An arginine on a helix of bacterial glutaredoxin sits at the center of the site this antibody Fv is modelled against, ringed by aspartates from the heavy and light chains.

Target sequence: MSQALELYIMPGCPFCRKVLSYMERQGIEIPLRDITANPSDRSTLQNVGGKVQVPCLFIDGKPLYESDDIIAYLKAHA

Starting Fv: VH: EVQLVESGGGLVQPGGSLRLSCAASGFTVSDSLMHWVRQAPGKGLEWVSAINRIRGKTYYADSVKGRFTISRDNSKNTLYLQMNSLRAEDTAVYYCARDEWYPNSLGDFISVWGQGTLVTVSS VL: DIQMTQSPSSLSASVGDRVTITCQASQDIFNFLNWYQQKPGKAPKLLIYDATSLQTGVPSRFSGSGSGTDFTFTISSLQPEDIATYYCQQSFKLPDTFGQGTKVEIK

The predicted pose of the binder on its target:
Amino acid sequence: MSQALELYIMPGCPFCRKVLSYMERQGIEIPLRDITANPSDRSTLQNVGGKVQVPCLFIDGKPLYESDDIIAYLKAHA
Amino acid sequence: EVQLVESGGGLVQPGGSLRLSCAASGFTVSDSLMHWVRQAPGKGLEWVSAINRIRGKTYYADSVKGRFTISRDNSKNTLYLQMNSLRAEDTAVYYCARDEWYPNSLGDFISVWGQGTLVTVSS
Amino acid sequence: DIQMTQSPSSLSASVGDRVTITCQASQDIFNFLNWYQQKPGKAPKLLIYDATSLQTGVPSRFSGSGSGTDFTFTISSLQPEDIATYYCQQSFKLPDTFGQGTKVEIK
């Protein structure tokens, strides 16, 4: 049983780099949504996530903000 | 109890090859990010190589790229370092190291080191 | 690669003295910094992880502080058994890197 995970990011964001570096270190691969490259991803982050803030991990469509909380989730579930 | 035991060190001529082994017990080697770290006589610690846990991607220090290969054999629960084209500056004690985290930690750290195995590269 | 610059390279202090070692990263590593102690002929031992967190079984006289690029390791009251070489290590981004080490001696 697995949850649908997507990570919303933008290039140059320090806290996004924090999460991405952790994922690379452990070999974790999750679909990335670049809100700079894709206006529709920015809109989804605003409308479903509630604010345009990155990084944001969507877990079965529900947002999880804050890089440290995202890393903690990935430790427990990846 | 978690243990790492290195073997395979010895005396080798420049240009030669050696394969180091690290037998792991108390955990499954593929469940952890694993490192090789070396220490030349009288010198500091130098990170050499790592293999990450989920995808097994490999990483190398610039000083060893193209010459050293890290690998693991899950059936033997063993980590390896194949060292080719050895040079005098590769003379060091080589440590095998297990990377871990706690549920309440943010990052990783090396909690378990082997005893080390000496590689001497000399004419 | 992230370079770790550790200072001083060696120091000599009396029992009971406060000892301070610094470590500087060439780029922001947040709090992904660890401190290790190595006694002669032995493998290194973890003292501090996540820049400030004390490993189980490590005496409370050891502490760490800092985040980002500048980190400090402190022994509040040096003891004879603390004679060792101390290393910082960043665990933010592979390749991991160690500081050059600080040899601590008793006067």
């Amino acid at each position: 049983m697995s949850q649908a995970l997507e990570l919303y990011i933008m290039p140059g964001c320090p806290f996004c780099r924090k999460v991405l570096s952790y994922m690379e270190r452990q070999g974790i691969e999750i679909p990335l949504r670049d809100i700079t490259a894709n206006p529709s991803d920015r809109s989804t982050l605003q409308n479903v996530g509630g604010k345009v803030q990155v990084p944001c991990l969507f877990i079965d469509g529900k947002p999880l903000y804050e890089s440290d909380d995202i890393i903690a989730y990935l430790k427990a579930h990846a | 109890e978690v243990q790492l035991v290195e073997s395979g060190g010895g005396l080798v001529q420049p240009g030669g090859s050696l394969r180091l082994s690290c037998a792991a017990s108390g955990f499954t080697v593929s469940d952890s990010l694993m490192h090789w770290v070396r220490q030349a006589p009288g010198k500091g610690l130098e990170w050499v190589s790592a293999i990450n846990r989920i995808r097994g991607k490999t990483y190398y220090a610039d000083s060893v790229k193209g010459r050293f290969t890290i690998s693991r054999d899950n059936s033997k629960n063993t980590l390896y370092l194949q060292m080719n084209s050895l040079r005098a500056e590769d003379t060091a004690v080589y440590y095998c190291a297990r990377d871990e985290w706690y549920p309440n930690s943010l990052g990783d750290f090396i909690s378990v080191w082997g005893q080390g195995t000496l590689v001497t590269v000399s004419s | 690669d992230i370079q770790m610059t550790q200072s001083p390279s060696s120091l000599s202090a009396s029992v009971g003295d406060r000892v301070t070692i610094t470590c500087q990263a060439s780029q922001d590593i947040f709090n992904f910094l660890n401190w290790y102690q190595q006694k002669p002929g032995k493998a290194p031992k973890l003292l501090i992880y996540d820049a400030t967190s004390l490993q189980t079984g490590v005496p409370s006289r050891f502490s760490g502080s800092g985040s980002g690029t500048d980190f400090t390791f402190t022994i509040s009251s040096l003891q004879p058994e603390d004679i060792a070489t101390y290393y910082c290590q960043q665990s933010f981004k592979l390749p991991d890197t160690f500081g050059q080490g600080t040899k601590v001696e008793i006067k």

Every structure and binding outcome here is computed, and none is measured. Numbering is sequential along each chain and follows no antibody scheme. Binder residues are marked heavy or light, and unmarked residues belong to the target.

That arginine, R25, forms salt bridges with heavy D99, heavy D108 and light D96. Around it, CDR-H2 follows E24 through E29, CDR-H3 reaches the helix bearing K75, and light-chain phenylalanines cover P14, F15, K18 and S21. Each mutant is built on and compared with the current lead, initially the starting Fv.

What does heavy Y59->W/heavy D99->Q/light F30->Y do? Predicted affinity decreases. Heavy W59 rests against E24 without the tyrosine's hydrogen bond, and heavy Q99 gives up the salt bridge to R25. Light Y30 gains a hydrogen bond to the P14 backbone but leaves F15. The lost charge pair is a plausible cause, though the changes cannot be separated.

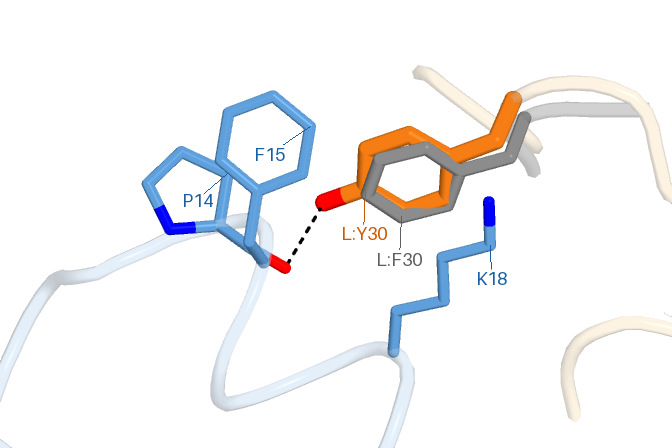
Light F30->Y beside P14, F15 and K18, with the old side chain gray, the new one orange and target residues blue. The close-ups each come from a single predicted structure, whose polar contacts are dashed; the text goes by what most predictions agree on, which may be fewer bonds.

How does heavy Y59->N/heavy L106->W/light L94->R fare? It scores far below the current lead. Heavy N59 lets go of E24, and heavy W106 lies on P14, F15 and K18, whereas the leucine covered D68 and I71. Light R94 brings a positive charge next to R25, which probably repels it.

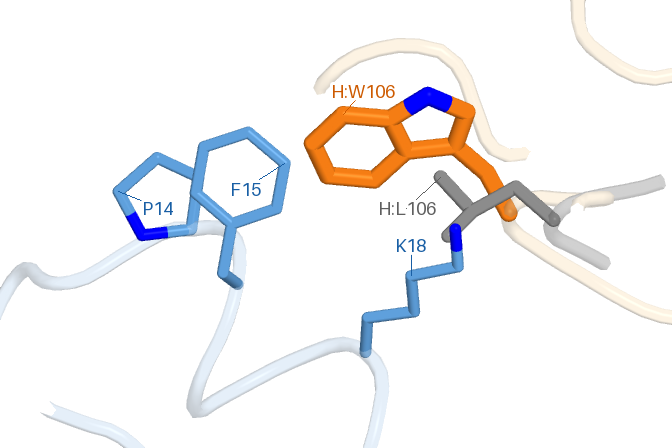
Heavy L106->W with P14, F15 and K18, the old binder overlaid on the new pose.

What happens with light D96->T alone? The mutant is predicted to bind worse. This CDR-L3 aspartate pairs with R25, while neutral threonine hardly reaches it. A new hydrogen bond from the light K93 backbone to R25 apparently cannot make up for the salt bridge.

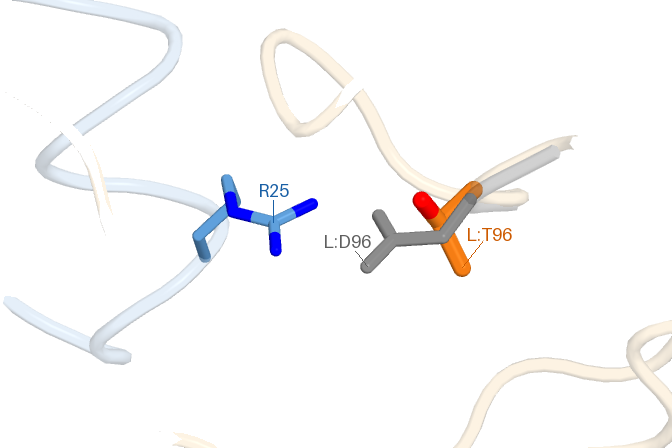
Light D96->T beside R25.

Where does heavy D99->Q/heavy Y102->F/heavy S105->N, all in CDR-H3, land? It scores below the current lead. Heavy F102 stays at the fringe of K75, and heavy N105 keeps the backbone hydrogen bond to it. The clearest difference is that heavy Q99 offers R25 a neutral hydrogen bond in place of a salt bridge, suggesting that the charge itself matters.

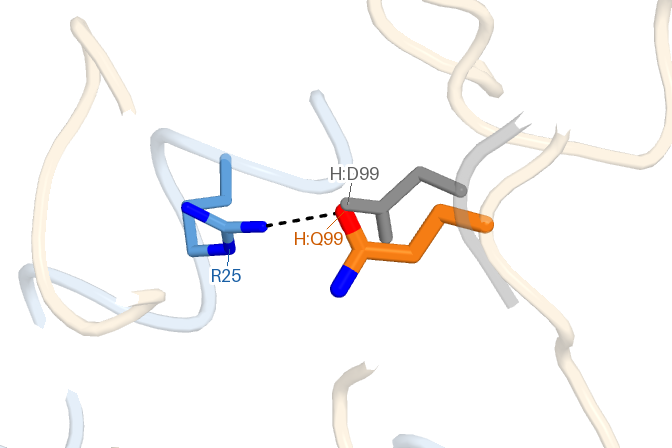
Heavy D99->Q beside R25.

What follows from light L94->G? Predicted affinity decreases. The CDR-L3 leucine lies against R25, and glycine has no side chain to replace it. Arginine has a hydrocarbon stem and a flat face as well as a charge, so it probably benefits from this nonpolar neighbor.

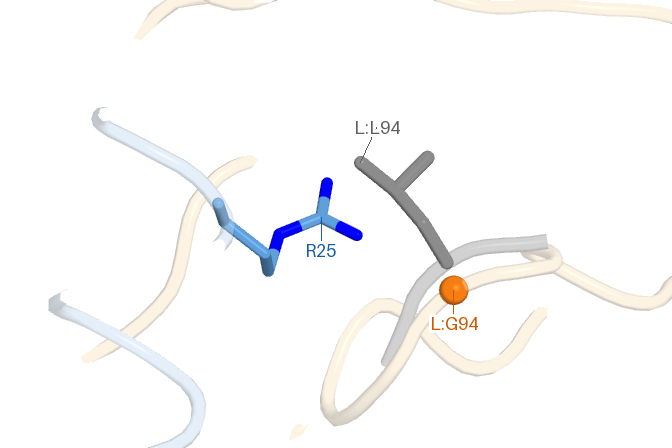
Light L94->G next to R25.

How does CDR-H3 take heavy S105->P? Binding is predicted to be worse. The backbone hydrogen bond to K75 disappears, heavy W101 leaves K75, and heavy D108 loses its salt bridge to R25. Proline restricts the backbone and may reshape the loop, at a cost that new packing by heavy I54 and heavy Y102 does not repay.

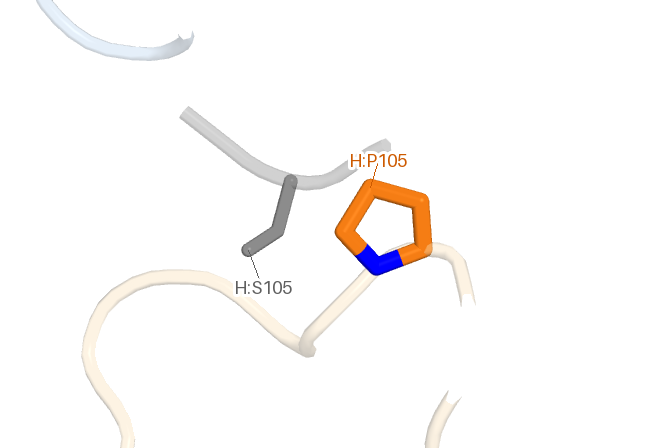
Heavy S105->P, with the old binder overlaid on the new pose.

What about light D96->E? This mutant scores below the current lead. Glutamate keeps the salt bridge to R25, while elsewhere heavy L106 gains K18 and heavy R53 stops packing against Q26. The contacts give no clear explanation, though the longer side chain may fit less comfortably.

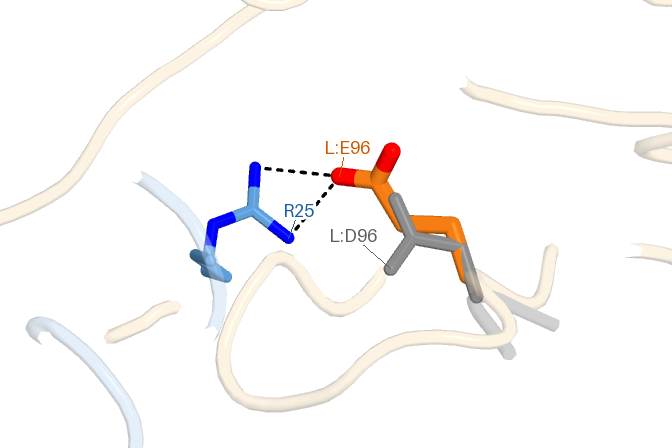
Light D96->E next to R25.

What is the effect of heavy R53->L in CDR-H2? Predicted affinity decreases sharply. Leucine still lies against Q26 but cannot make the arginine's hydrogen bond to it. Losing that polar partner may contribute, although it hardly accounts for so large a drop.

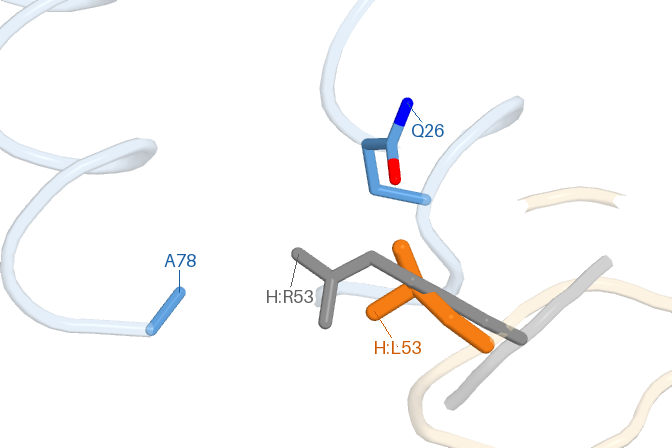
Heavy R53->L with Q26 and A78.

How does light F32->Y/light F92->R/light D96->Q compare? It is predicted to bind far worse. The mutant cannot be placed reliably on the target, so its contacts are unknown. In the current lead both rings touch K18 and light D96 pairs with R25. Adding a positive charge and removing a negative one probably suits this basic helix poorly.

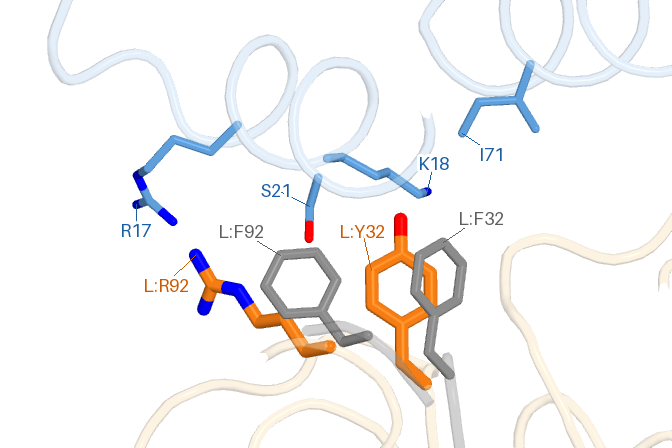
Light F92->R/light F32->Y overlaid on the earlier pose, with R17, K18, S21 and I71.

What comes of heavy L33->F/heavy N52->L/heavy Y59->S? Predicted affinity increases, and this mutant becomes the current lead. Heavy F33 in CDR-H1 lies against R25 as the leucine did, and an aromatic face may suit the arginine's charged plane better. Heavy L52 and heavy S59 both give up hydrogen bonds to E24, while heavy K57 switches its salt bridge from E24 to E29. No single change can take the credit, but the E24 bonds appear dispensable in this combination.

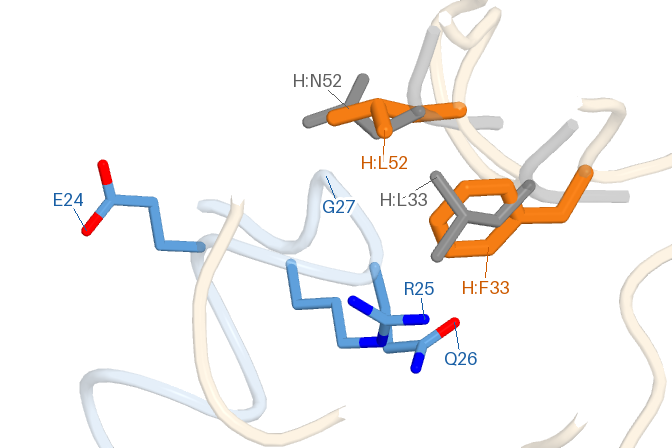
Heavy N52->L/heavy L33->F with E24, R25, Q26 and G27.

From there, what does heavy F33->L/heavy I54->L/heavy W101->S do? It scores below the current lead. Heavy L33 still touches R25, now without a ring. Heavy L54 keeps the backbone hydrogen bond with Q26 but no longer packs against Q26 or A78. Heavy S101 trades the tryptophan's contact with Y22, Q26 and K75 for a hydrogen bond to K75. Any of these could carry the cost.

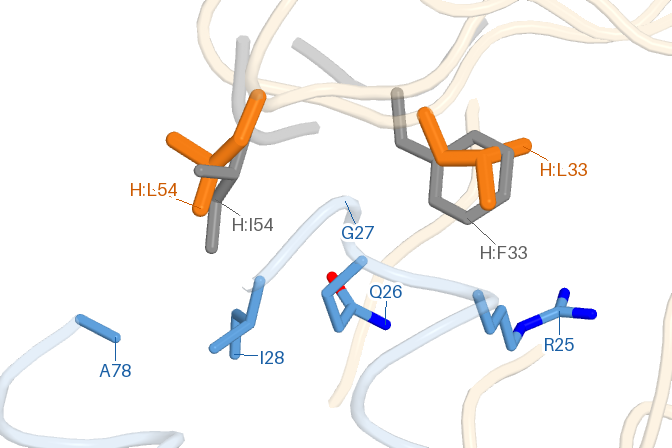
Heavy I54->L/heavy F33->L with R25, Q26, G27, I28 and A78.

How does heavy Y102->W/light Q89->N/light F92->L turn out? Predicted affinity decreases. Heavy W102 retains the backbone hydrogen bond to K75, and light N89 loses only a glancing contact with R25. More likely to matter, light L92 reaches just S21 where the ring also covered R17 and K18, and heavy D108 turns its salt bridge from R25 to K75.

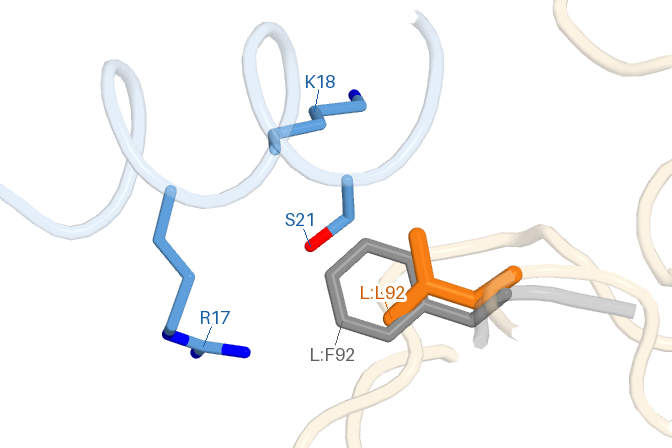
Light F92->L with R17, K18 and S21.

And heavy N104->Q/heavy L106->H/light S91->D? The mutant scores far below the current lead. Heavy Q104 loses a marginal contact with K75, and the more polar heavy H106 keeps D68 but leaves I71. Light D91 still meets R25 through its backbone and adds no salt bridge, while heavy D108 loses its own. Another acid may simply crowd those already around the arginine.

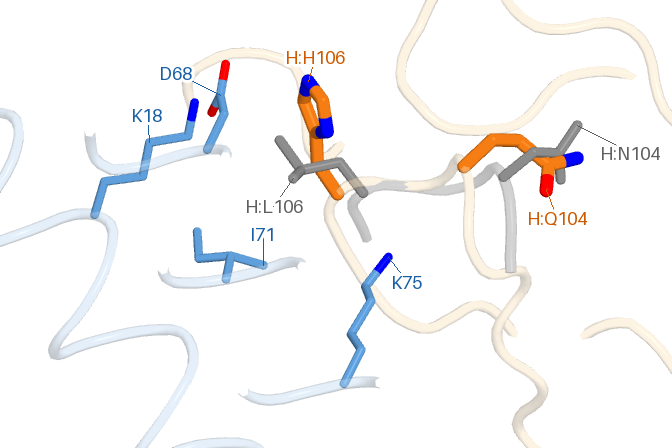
Heavy L106->H/heavy N104->Q with K18, D68, I71 and K75.

What does a larger ring, light F92->W, bring? Binding is predicted to be far worse. Phenylalanine sits against R17, K18 and S21, but the tryptophan mutant yields no dependable model of the complex. The indole may be too bulky, though there are no contacts to confirm it.

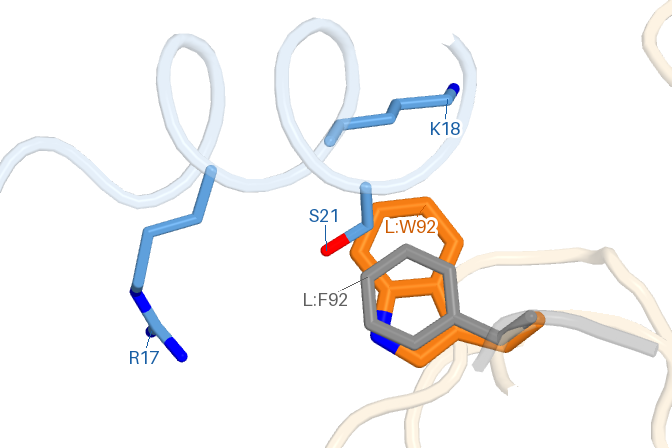
Light F92->W beside R17, K18 and S21.

What about a smaller ring, light F92->H? Predicted affinity decreases. Histidine only grazes R17, K18, S21 and R25. Being smaller and more polar, it probably covers the hydrocarbon stems of R17 and K18 less well than phenylalanine.

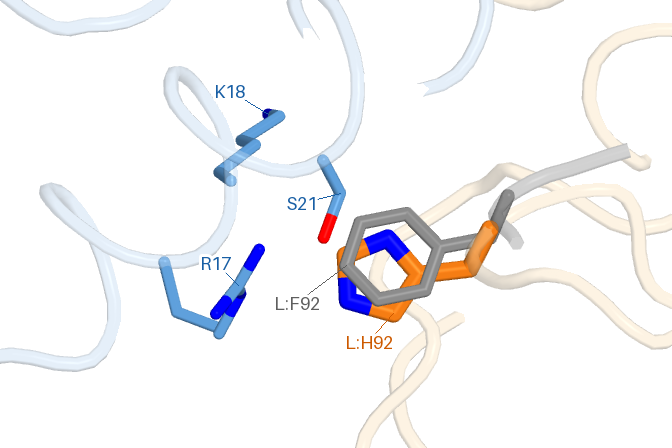
Light F92->H beside R17, K18 and S21.

What happens with heavy W101->T in CDR-H3? The mutant scores above the current lead and replaces it. Threonine gives up the tryptophan's contact with Y22 and Q26, but stays against K75 and adds a hydrogen bond to it, while heavy L106 gains A72. A compact polar partner seems to suit the lysine. Serine makes a similar bond, so the earlier serine mutant may suffer from its other changes or from lacking threonine's packing.

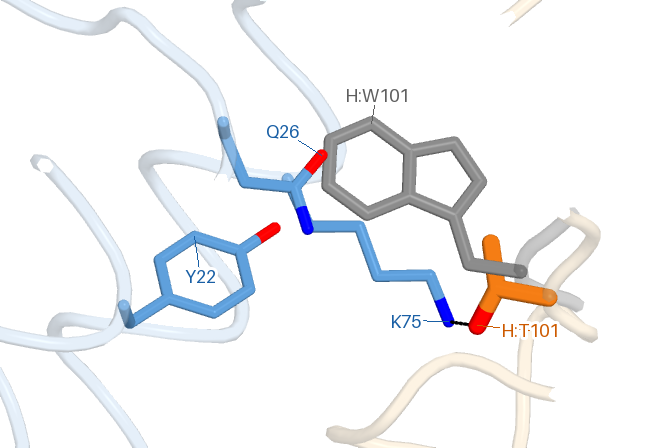
Heavy W101->T with Y22, Q26 and K75.

Where does heavy I54->Q/heavy R55->K/light F92->D stand? Predicted affinity decreases steeply, and no trustworthy binding arrangement emerges. In the current lead, heavy I54 covers G27 and I28, heavy R55 pairs with E29, and light F92 covers R17, K18 and S21. Making nonpolar side chains polar on both flanks of R25 is a likely cause.

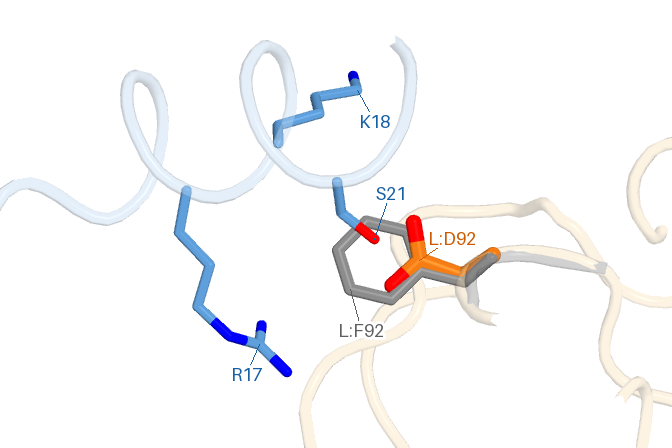
Light F92->D overlaid on the earlier pose, with R17, K18 and S21.

What results from heavy F33->L/light S91->K/light K93->G? It is predicted to bind far worse. Heavy L33 still touches R25, and light G93 is as peripheral as the lysine was. Light K91 keeps the backbone hydrogen bond to R25 but sets a positive charge beside it, probably causing repulsion. Heavy T101 and heavy S105 also lose their hydrogen bonds to K75.

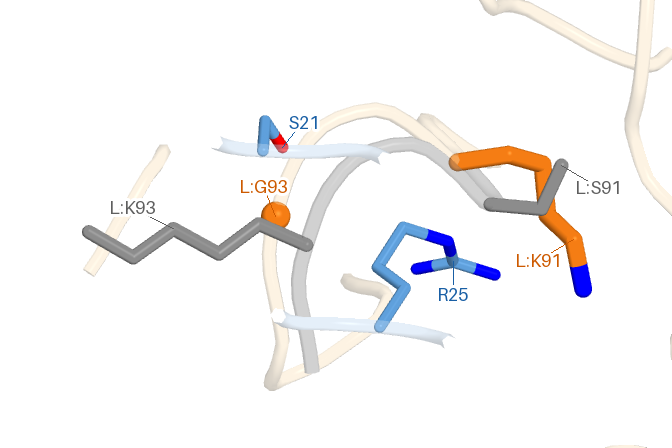
Light S91->K/light K93->G with S21 and R25.

The best design overall carries heavy L33->F/heavy N52->L/heavy Y59->S/heavy W101->T with an unchanged light chain. It is predicted to bind better than the starting Fv, and its interface is modelled with confidence.

Final Fv: VH: EVQLVESGGGLVQPGGSLRLSCAASGFTVSDSFMHWVRQAPGKGLEWVSAILRIRGKTSYADSVKGRFTISRDNSKNTLYLQMNSLRAEDTAVYYCARDETYPNSLGDFISVWGQGTLVTVSS VL: DIQMTQSPSSLSASVGDRVTITCQASQDIFNFLNWYQQKPGKAPKLLIYDATSLQTGVPSRFSGSGSGTDFTFTISSLQPEDIATYYCQQSFKLPDTFGQGTKVEIK

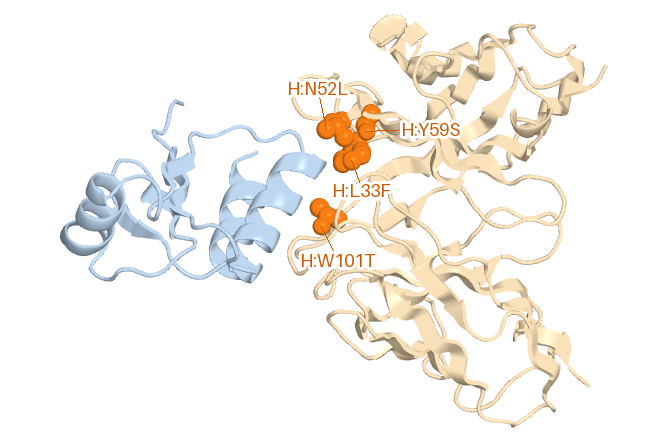
The final complex, with the target pale blue, the binder pale orange and side chains that differ from the start as orange spheres.

What, then, does this target want? The predictions favor enclosing R25 with aspartates at heavy 99, heavy 108 and light 96, a backbone hydrogen bond from light S91, and nonpolar walls from light L94 and heavy F33. Along the same helix they favor phenylalanines at light 30, 32 and especially 92, where every mutant with a replacement scores lower.

At K75, the predictions favor a small hydrogen-bonding threonine at heavy 101 and backbone bonds from heavy Y102 and heavy S105, with heavy L106 covering D68, I71 and A72. The target's loop is met by nonpolar heavy I54 at G27 and I28 and by positive heavy R55 at E29. Heavy R53 also seems worth keeping, although it is not among the final design's contacts.

The predictions argue against positive charges beside R25, against neutralizing its aspartate partners or lengthening light D96, and against proline at heavy 105. They also disfavor a larger, smaller or charged side chain in place of light F92.